# Mutations in a nanobody designed against a DUF1398 family protein

Target, a DUF1398 family protein from Flavobacterium muglaense: MFTLEQIKQAYDKVKTETDFTIYINELIALGIKGYDSMVADGRVVYYSNTDYEVSTDKKYDLLAIAPTANKERFIEYLVMHEGGQSDYFTFCEQAAQCGIYKWRIDITEMTCTYITKDGDALIIEKIN

Starting nanobody, numbered sequentially along its chain: EVQLVESGGGLVQAGGSLRLSCVASGISKLSDFLAWYRQPPGNERDWVATILDDDTYYADSVKGRFTVSRDNAKNTLYLQMNSLEPEDTATYYCWDVQKKIWGQGTLVTVSS

Backbone model:
């Protein structure tokens, strides 16, 4: 069973390498199938192909998730964030305002999916 | 290494039009997730427009005036800019969001 310490060690390799693929390969070696980044409190939940999961601590006080998704506004915020124009917390605030509940990295599919409270996949982004 | 190359910039009178192009070098393909940014003189880069698969999205300041499109056969991303205003003066950058690759930029100057 994988642990938060092992995940942290994998993450620390990315800090010395600029290739996200190295991080993904480390997670695969731990048996991790993906992870969910929870918008409301910043927890990251790592999961496997079993019922086993491990979650980080919350990173910030609860954000209210808007009840209705706003895809157009979220696309704007997402592209700005990936272009370096917002920090992580600001992006999470913006995601919450647009109705994003979580985003999921799926290692098997190599996708990042932004998911609403109702479970709808609002945006699916391919990962290199 | 893959590079993105913008072209089509230049000097244009207010009210005029320009079409910008962005191509990927070599045999590389542009991804399904592409954006245009611009950097006005002395300012940070601002998002302009995005194409994700077949869907397009625009900053409020350019809606109705700018159109983003792609030609997959030519591996080219386009930005059609109509009704240009002096405030549109900037260096325009192509951004492959999935691959994290910026272009070198093309300067657009809109004179009054």
């Amino acid at each position: 069973m994988f642990t938060l310490e092992q995940i942290k060690q994998a993450y620390d390799k990315v800090k010395t390498e600029t290739d996200f693929t190295i991080y993904i390969n480390e997670l695969i070696a731990l048996g991790i199938k993906g992870y969910d980044s929870m918008v409301a409190d910043g927890r990251v939940v790592y999961y496997s192909n079993t019922d086993y999961e491990v979650s980080t601590d919350k990173k910030y006080d609860l954000l209210a998730i808007a009840p209705t998704a706003n895809k157009e506004r979220f696309i704007e915020y997402l592209v700005m964030h990936e272009g370096g124009q917002s920090d992580y917390f600001t992006f999470c605030e913006q995601a919450a305002q647009c109705g994003i509940y979580k985003w999921r990295i799926d290692i098997t599919e190599m996708t990042c999916t932004y998911i609403t409270k109702d479970g709808d996949a609002l945006i699916i982004e391919k990962i290199n | 290494e893959v590079q993105l190359v913008e072209s089509g910039g230049g000097l244009v009178q207010a009210g005029g039009s320009l079409r910008l192009s962005c191509v990927a070098s070599g045999i590389s393909k542009l991804s399904d997730f592409l954006a245009w940014y611009r950097q006005p003189p002395g300012n940070e880069r601002d998002w302009v427009a995005t194409i994700l698969d077949d869907d397009t999205y625009y900053a409020d300041s350019v809606k109705g005036r700018f159109t983003v499109s792609r030609d997959n056969a030519k591996n080219t991303l386009y930005l059609q800019m109509n009704s240009l205003e002096p405030e549109d003066t900037a260096t325009y950058y192509c951004w492959d969001v999935q691959k994290k690759i910026w272009g070198q930029g093309t300067l657009v100057t809109v004179s009054s």

All structures and outcomes are computed rather than measured, with each effect judged by comparing the predicted interfaces of two designs.

## Round 1: D32I and Y57F

With D32I and Y57F, predicted binding is much weaker, so the starting design remains the baseline. There, nanobody D32 in CDR1 forms a salt bridge with target K126, and Y57 in CDR2 rests against target E72 and I75. The variant lacks the charge for that bridge and the tyrosine hydroxyl, and cannot be placed reliably on the target.

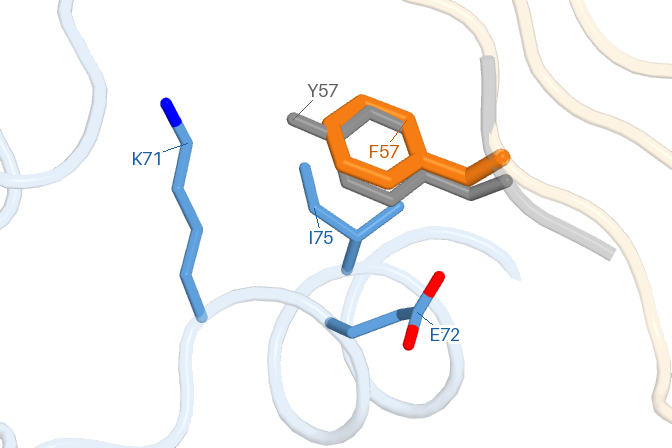
Y57F beside target K71, E72 and I75, with the old side chain gray, the new one orange and target residues blue. Dashes in these pictures mark polar contacts in a single prediction; the text follows the consensus of the predictions, so the two can differ.

## Round 2: F33Y and D55N

F33Y with D55N scores far below the baseline and is dropped. Nanobody F33 in CDR1 lies against target L78, V79 and E125, while D55 in CDR2 only grazes target K71. No dependable complex emerges for the variant. A hydroxyl may be costly beside two aliphatic side chains, although the lost negative charge could also matter.

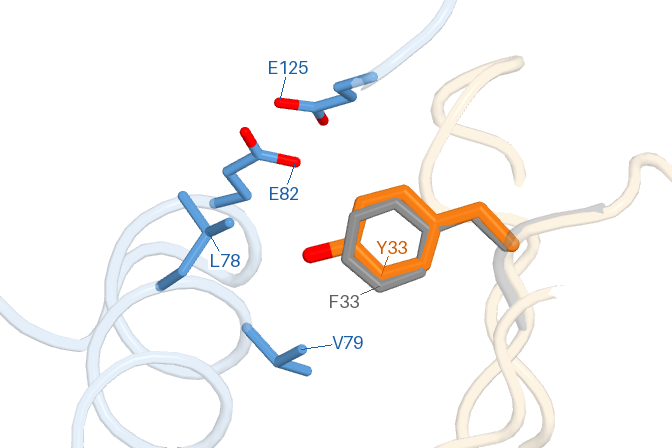
F33Y overlaid on the baseline pose, with target L78, V79, E82 and E125.

## Round 3: L52T and Y57L

Computed binding goes down sharply with L52T and Y57L, and neither is kept. In the baseline CDR2, L52 just reaches target I75 and I123, and Y57 covers target E72 and I75. Both replacements are smaller and may leave this partly hydrophobic surface poorly covered, but the variant's placement is too uncertain to tell.

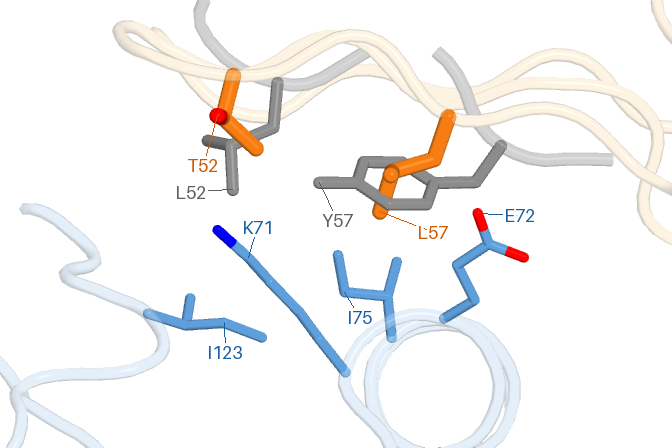
Y57L and L52T near target K71, E72, I75 and I123.

## Round 4: S28A and L52F

The modelled interface improves with S28A and L52F, and both enter the baseline. Nanobody position 28 in CDR1 makes no consistent target contact as either residue. At position 52, phenylalanine settles against target I75 and I123, which leucine only brushes. The larger ring spans hydrophobic side chains from a helix and a strand, a plausible source of the gain, though an indirect contribution from S28A cannot be excluded.

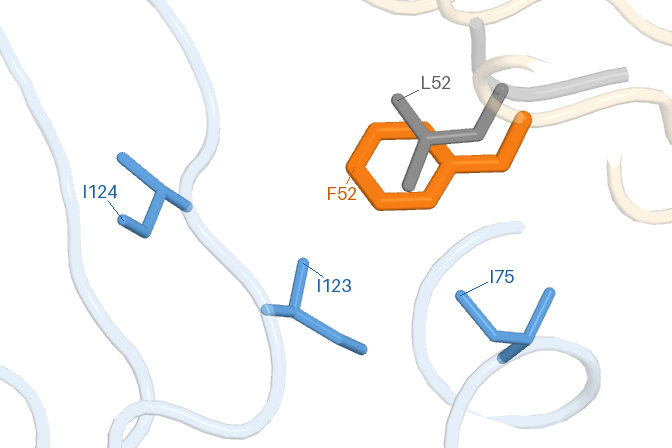
L52F with target I75, I123 and I124.

## Round 5: Y57Q and W95G

Y57Q and W95G are expected to reduce affinity greatly, leaving the baseline unchanged. Nanobody Y57 contacts target E72 and I75, and W95 in CDR3 leans on target E82. Without the two rings, the model finds no convincing binding mode. Lost packing surface is a likely cause, and glycine may also loosen the base of CDR3.

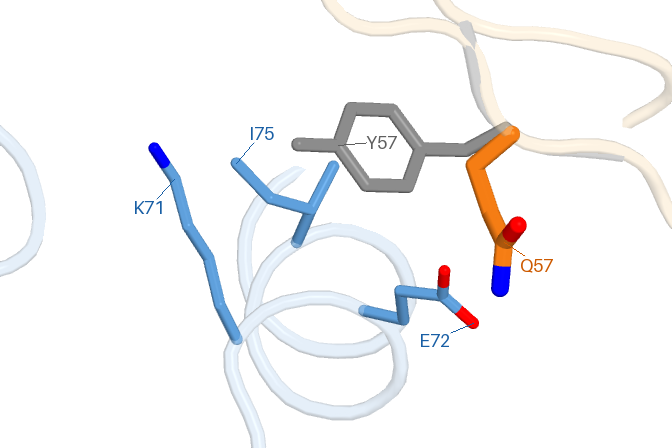
Y57Q superimposed on the baseline pose, beside target K71, E72 and I75.

## Round 6: F52G and K100R

Combining F52G and K100R makes predicted binding far weaker, and the pair is discarded. Glycine removes the nanobody ring lying on target I75 and I123. Arginine keeps the charge that K100 in CDR3 uses to pair with target E82. The missing ring therefore seems the likelier cause, although the variant's own contacts cannot be assigned.

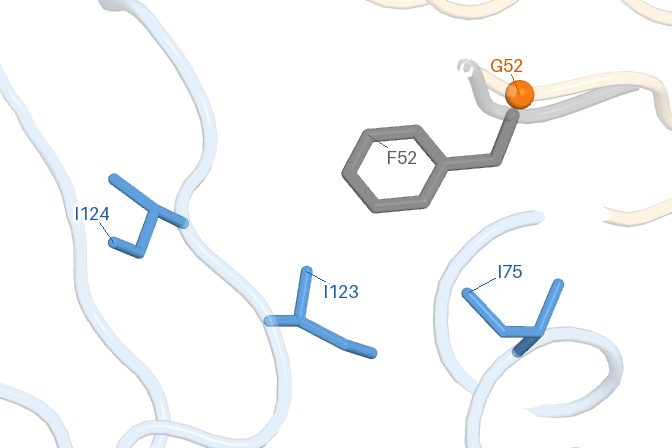
F52G laid onto the baseline pose, with target I75, I123 and I124.

## Round 7: A28T and Q98N

The modelled interface deteriorates markedly with A28T and Q98N, so the baseline stands. Nanobody position 28 still has no stable contact. In CDR3, Q98 lies along target K126 and makes a backbone hydrogen bond to target N128, whereas the shorter asparagine only skims these residues and target E125. That loss may outweigh new contacts from nanobody F33 to target I75 and nanobody W47 to target V79.

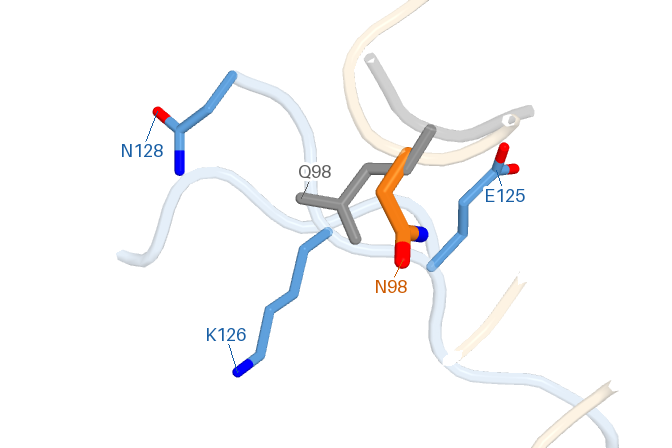
Q98N near target E125, K126 and N128.

## Round 8: Y57V and Q98G

Y57V with Q98G scores above the baseline and replaces it. Valine maintains contact with target E72 and I75, so an aromatic ring is not required here. Glycine gives up the contact with target K126 but keeps the backbone hydrogen bond to target N128. In the nanobody framework, W47 gains packing against target V79 as Y37 loses it, suggesting that the smaller residues let the nanobody settle differently.

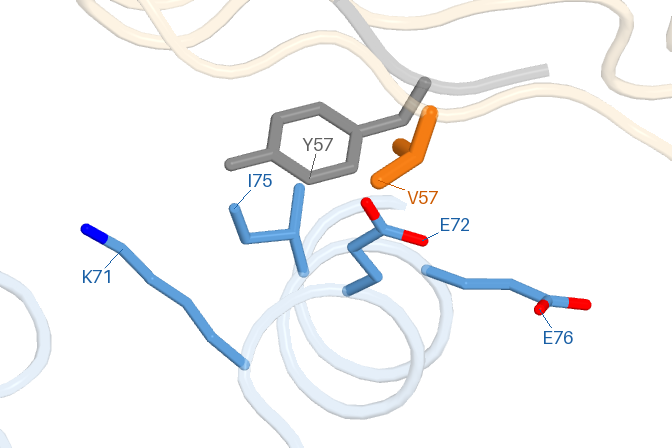
Y57V beside target K71, E72, I75 and E76.

## Round 9: T56R and G98K

T56R and G98K send computed binding steeply down and are not retained. Nanobody T56 in CDR2 lightly touches target E72, but arginine finds no lasting partner. Lysine at 98 loses the backbone hydrogen bond to target N128 and grazes target K126, where like charges may repel. Nanobody T50 gains contact with target V79, but nanobody W47 and W95 both lose it, and W95 also leaves target E82.

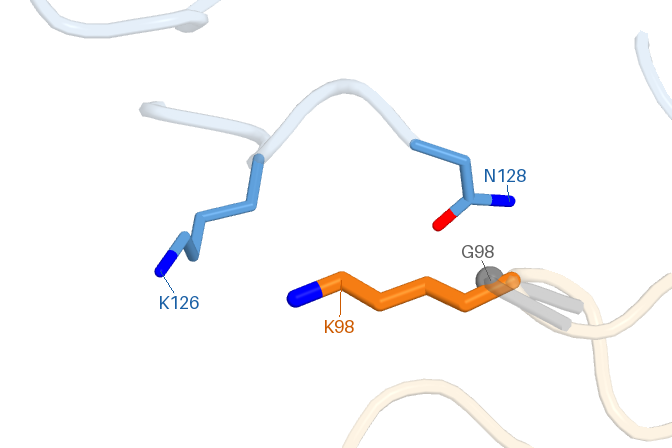
G98K with target K126 and N128.

## Round 10: F52N and T56S

Predicted binding is far weaker for F52N with T56S, and the baseline holds. Nanobody F52 now rests on target I123 and E125, while T56 has only a marginal contact with target E72. The variant has no trustworthy placement, plausibly because a small polar amide cannot replace the ring's nonpolar surface.

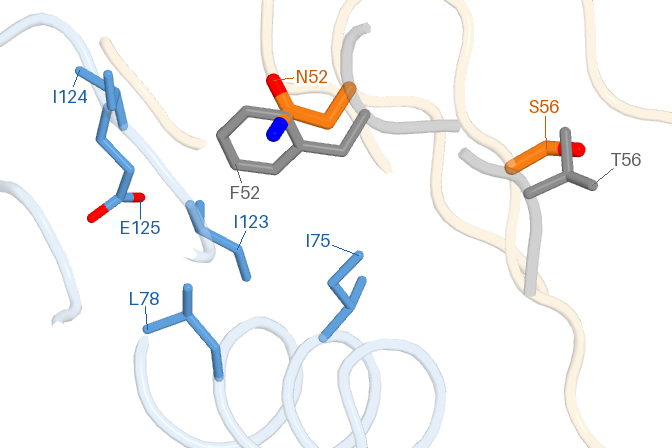
F52N and T56S with target I75, L78, I123, I124 and E125.

## Round 11: F33Y and T50R

A large reduction in affinity is expected from F33Y and T50R, which are set aside. Nanobody F33 meets target L78, V79 and E125, and T50 in CDR2 meets target I75. Both mutations bring polar groups to a hydrophobic helix face, and arginine adds considerable bulk. Either could explain why the model cannot settle on a complex.

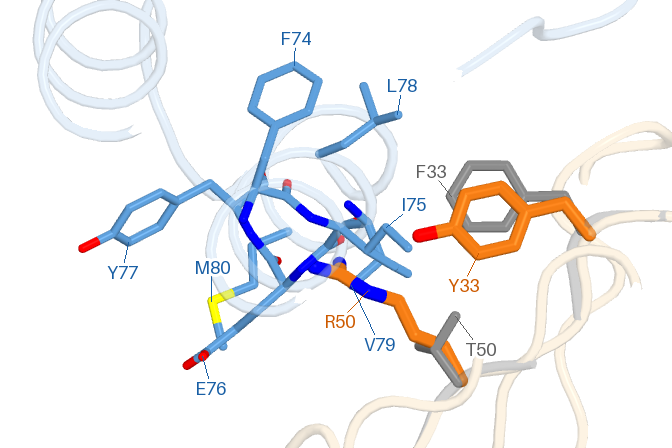
F33Y and T50R overlaid on the baseline pose, along target residues F74 to M80.

## Round 12: F52W and G98Y

The variant carrying F52W and G98Y scores far below the baseline and goes no further. Nanobody F52 contacts target I123 and E125, and the G98 backbone bonds to target N128. Tryptophan may be too large for the first site, or tyrosine may crowd the second; the predicted arrangement is too uncertain to distinguish these possibilities.

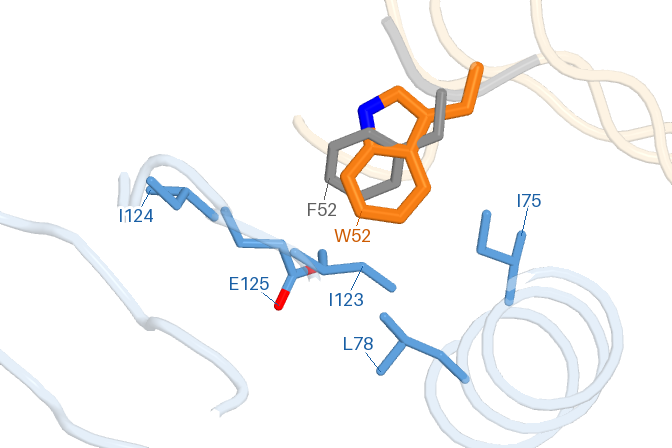
F52W among target I75, L78, I123, I124 and E125.

## Round 13: F52L and V97Y

Under F52L and V97Y the modelled interface deteriorates severely, and both are dropped. The reversion removes the nanobody ring from target I123 and E125, while tyrosine enlarges a CDR3 residue that sits against target E82. No reliable pose results. Since the starting design docks with leucine at 52, crowding at 97 may well contribute.

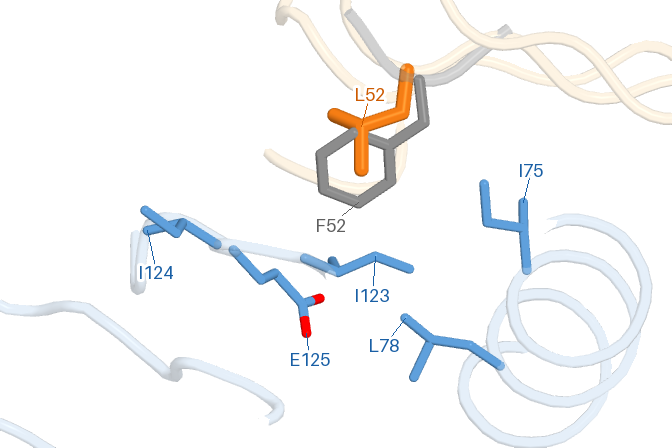
F52L superimposed on the baseline pose, with target I75, L78, I123, I124 and E125.

## Round 14: F33L and D55E

Computed binding falls a long way with F33L and D55E, so the baseline is kept. Nanobody F33 covers target L78, V79 and E125, and D55 now forms a salt bridge with target K71. The mutations preserve hydrophobicity and charge, respectively, yet the variant cannot be positioned with confidence. Shape or reach therefore seems important at one or both sites.

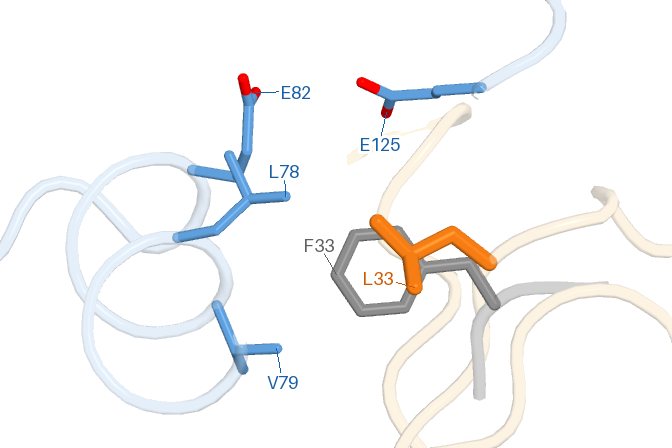
F33L beside target L78, V79, E82 and E125.

## Round 15: T50V and K99N

T50V and K99N are expected to enhance affinity, and both join the baseline. Valine replaces the threonine hydroxyl with a methyl group and contacts target V79 as well as I75, which probably suits this nonpolar patch. Nanobody position 99 in CDR3 only brushes target N128 before and after. Elsewhere, hydrogen bonds appear from framework Y37 to the target V79 backbone and from framework D46 to target Q85, and nanobody V57 reaches target E76. The contributions of the two mutations are not separated.

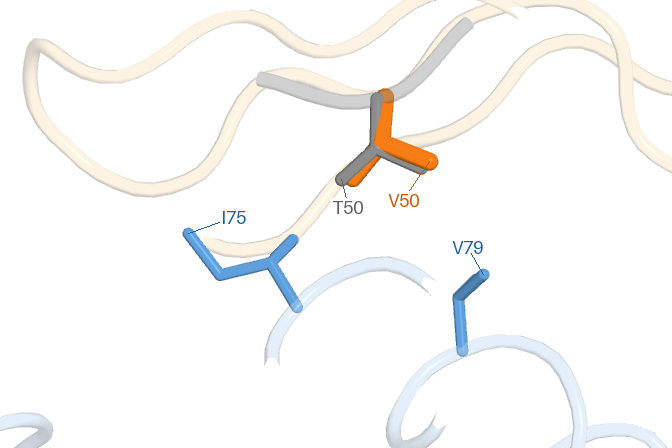
T50V with target I75 and V79.

## Round 16: F33G and G98M

F33G together with G98M gives much weaker predicted binding and is not carried forward. The first strips away the nanobody side chain covering target L78, V79 and E125. The second may restrict the backbone that bonds to target N128. Both explanations are tentative, as the variant has no well-defined position on the target.

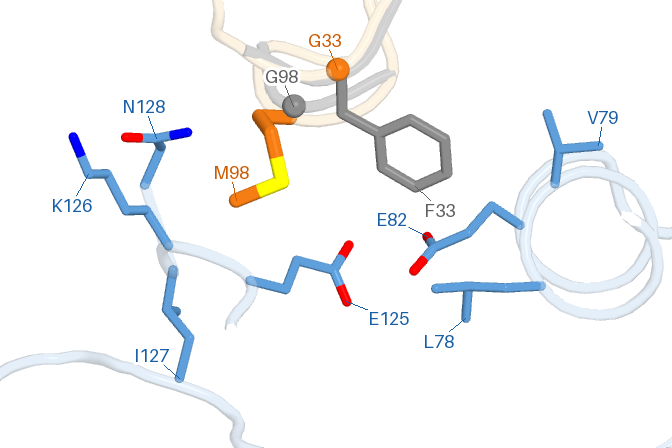
G98M and F33G laid onto the baseline pose, with target L78, V79, E82 and E125 to N128.

## Round 17: V50I and F52Y

With V50I and F52Y, the design scores far below the baseline, which stays in place. Isoleucine retains contact with target I75 and V79. Whereas nanobody F52 lies along target I123, I124 and E125, tyrosine contacts target K71, I75 and I123 and hydrogen-bonds to the target I124 backbone. Packing against target V79 passes from nanobody W47 to Y37, and nanobody D55 no longer packs against target K71. The added bulk may displace neighbours, but the contacts do not clearly explain so large a drop.

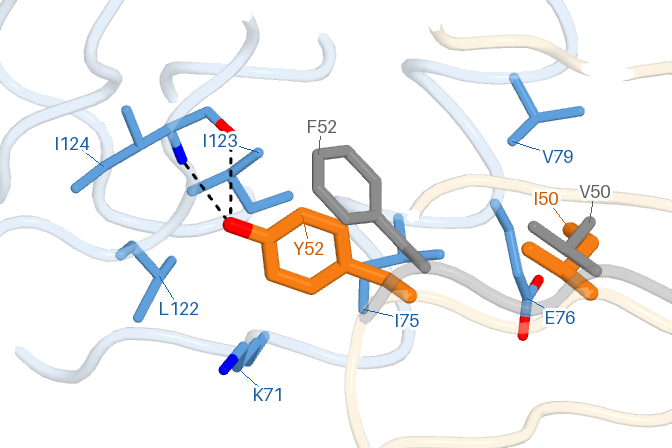
F52Y and V50I with target K71, I75, V79, I123 and I124.

## Round 18: W95Q and N99H

The modelled interface deteriorates greatly with W95Q and N99H, and neither is adopted. Nanobody W95 spans target V79, E82 and G83, whereas glutamine scarcely reaches E82. Histidine sits more closely against target N128, and framework Y37 and R45 gain contacts with target G83 and Q85, respectively. However, Y37 loses its hydrogen bond to target Q85, and nanobody V50 and D55 lose packing against target I75 and K71. The gains apparently cannot offset these losses and the missing indole.

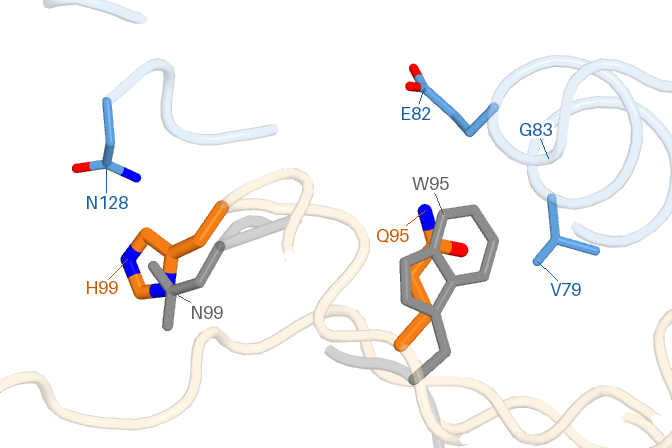
W95Q and N99H near target V79, E82, G83 and N128.

## Round 19: F52R and V57I

Computed binding goes far down with F52R and V57I, leaving the baseline as it is. Nanobody F52 lines the target strand from I123 to E125, and V57 fits against target E72, I75 and E76. The variant yields no credible complex. A charge beside target I123 may be unfavorable, as may extra bulk against the helix.

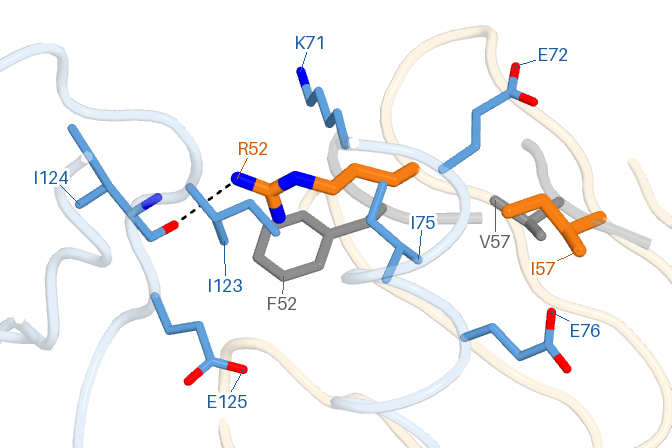
F52R and V57I with target E72, I75, E76, I123, I124 and E125.

## The resulting design: S28A, T50V, L52F, Y57V, Q98G and K99N

The best design is the baseline from round 15, which also carries the mutations of rounds 4 and 8. Its modelled interface is confident, and its predicted binding is far stronger than that of the starting nanobody.

Final sequence: EVQLVESGGGLVQAGGSLRLSCVASGIAKLSDFLAWYRQPPGNERDWVAVIFDDDTVYADSVKGRFTVSRDNAKNTLYLQMNSLEPEDTATYYCWDVGNKIWGQGTLVTVSS

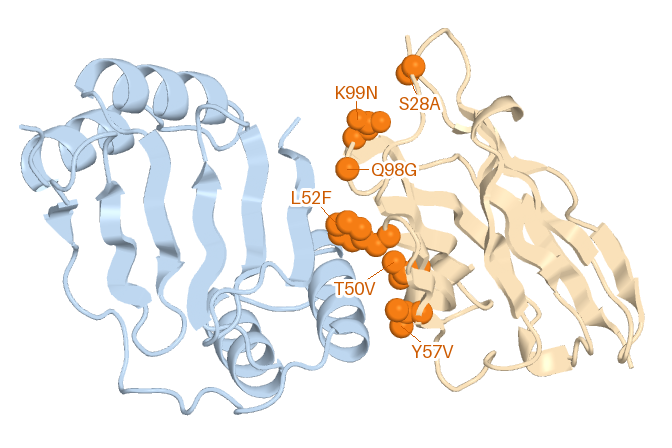
The final complex, with the target pale blue, the nanobody pale orange and side chains that differ from the start as orange spheres.

## What the predictions favor

The predictions favor close hydrophobic coverage of the target helix around I75, L78 and V79 and of the neighbouring strand at I123 to E125. Nanobody F33, W47, F52 and W95 supply aromatic surface, with compact valines at 50 and 57 against the helix and at 97 beside target E82.

Polar contacts surround this core. Nanobody D55 pairs with target K71, framework Y37 and D46 hydrogen-bond to target Q85, and Y37 also bonds to the target V79 backbone. The nanobody backbone at 98 bonds to target N128, a contact that glycine and glutamine both support.

Because every round pairs two mutations, preferences at single positions remain inferences. With that caution, the predictions argue against replacing nanobody F33, F52 or W95, even with other aromatics at 33 and 52. They also disfavor residues larger than valine at 50 or 97, and mutations at 98 that sacrifice its backbone hydrogen bond.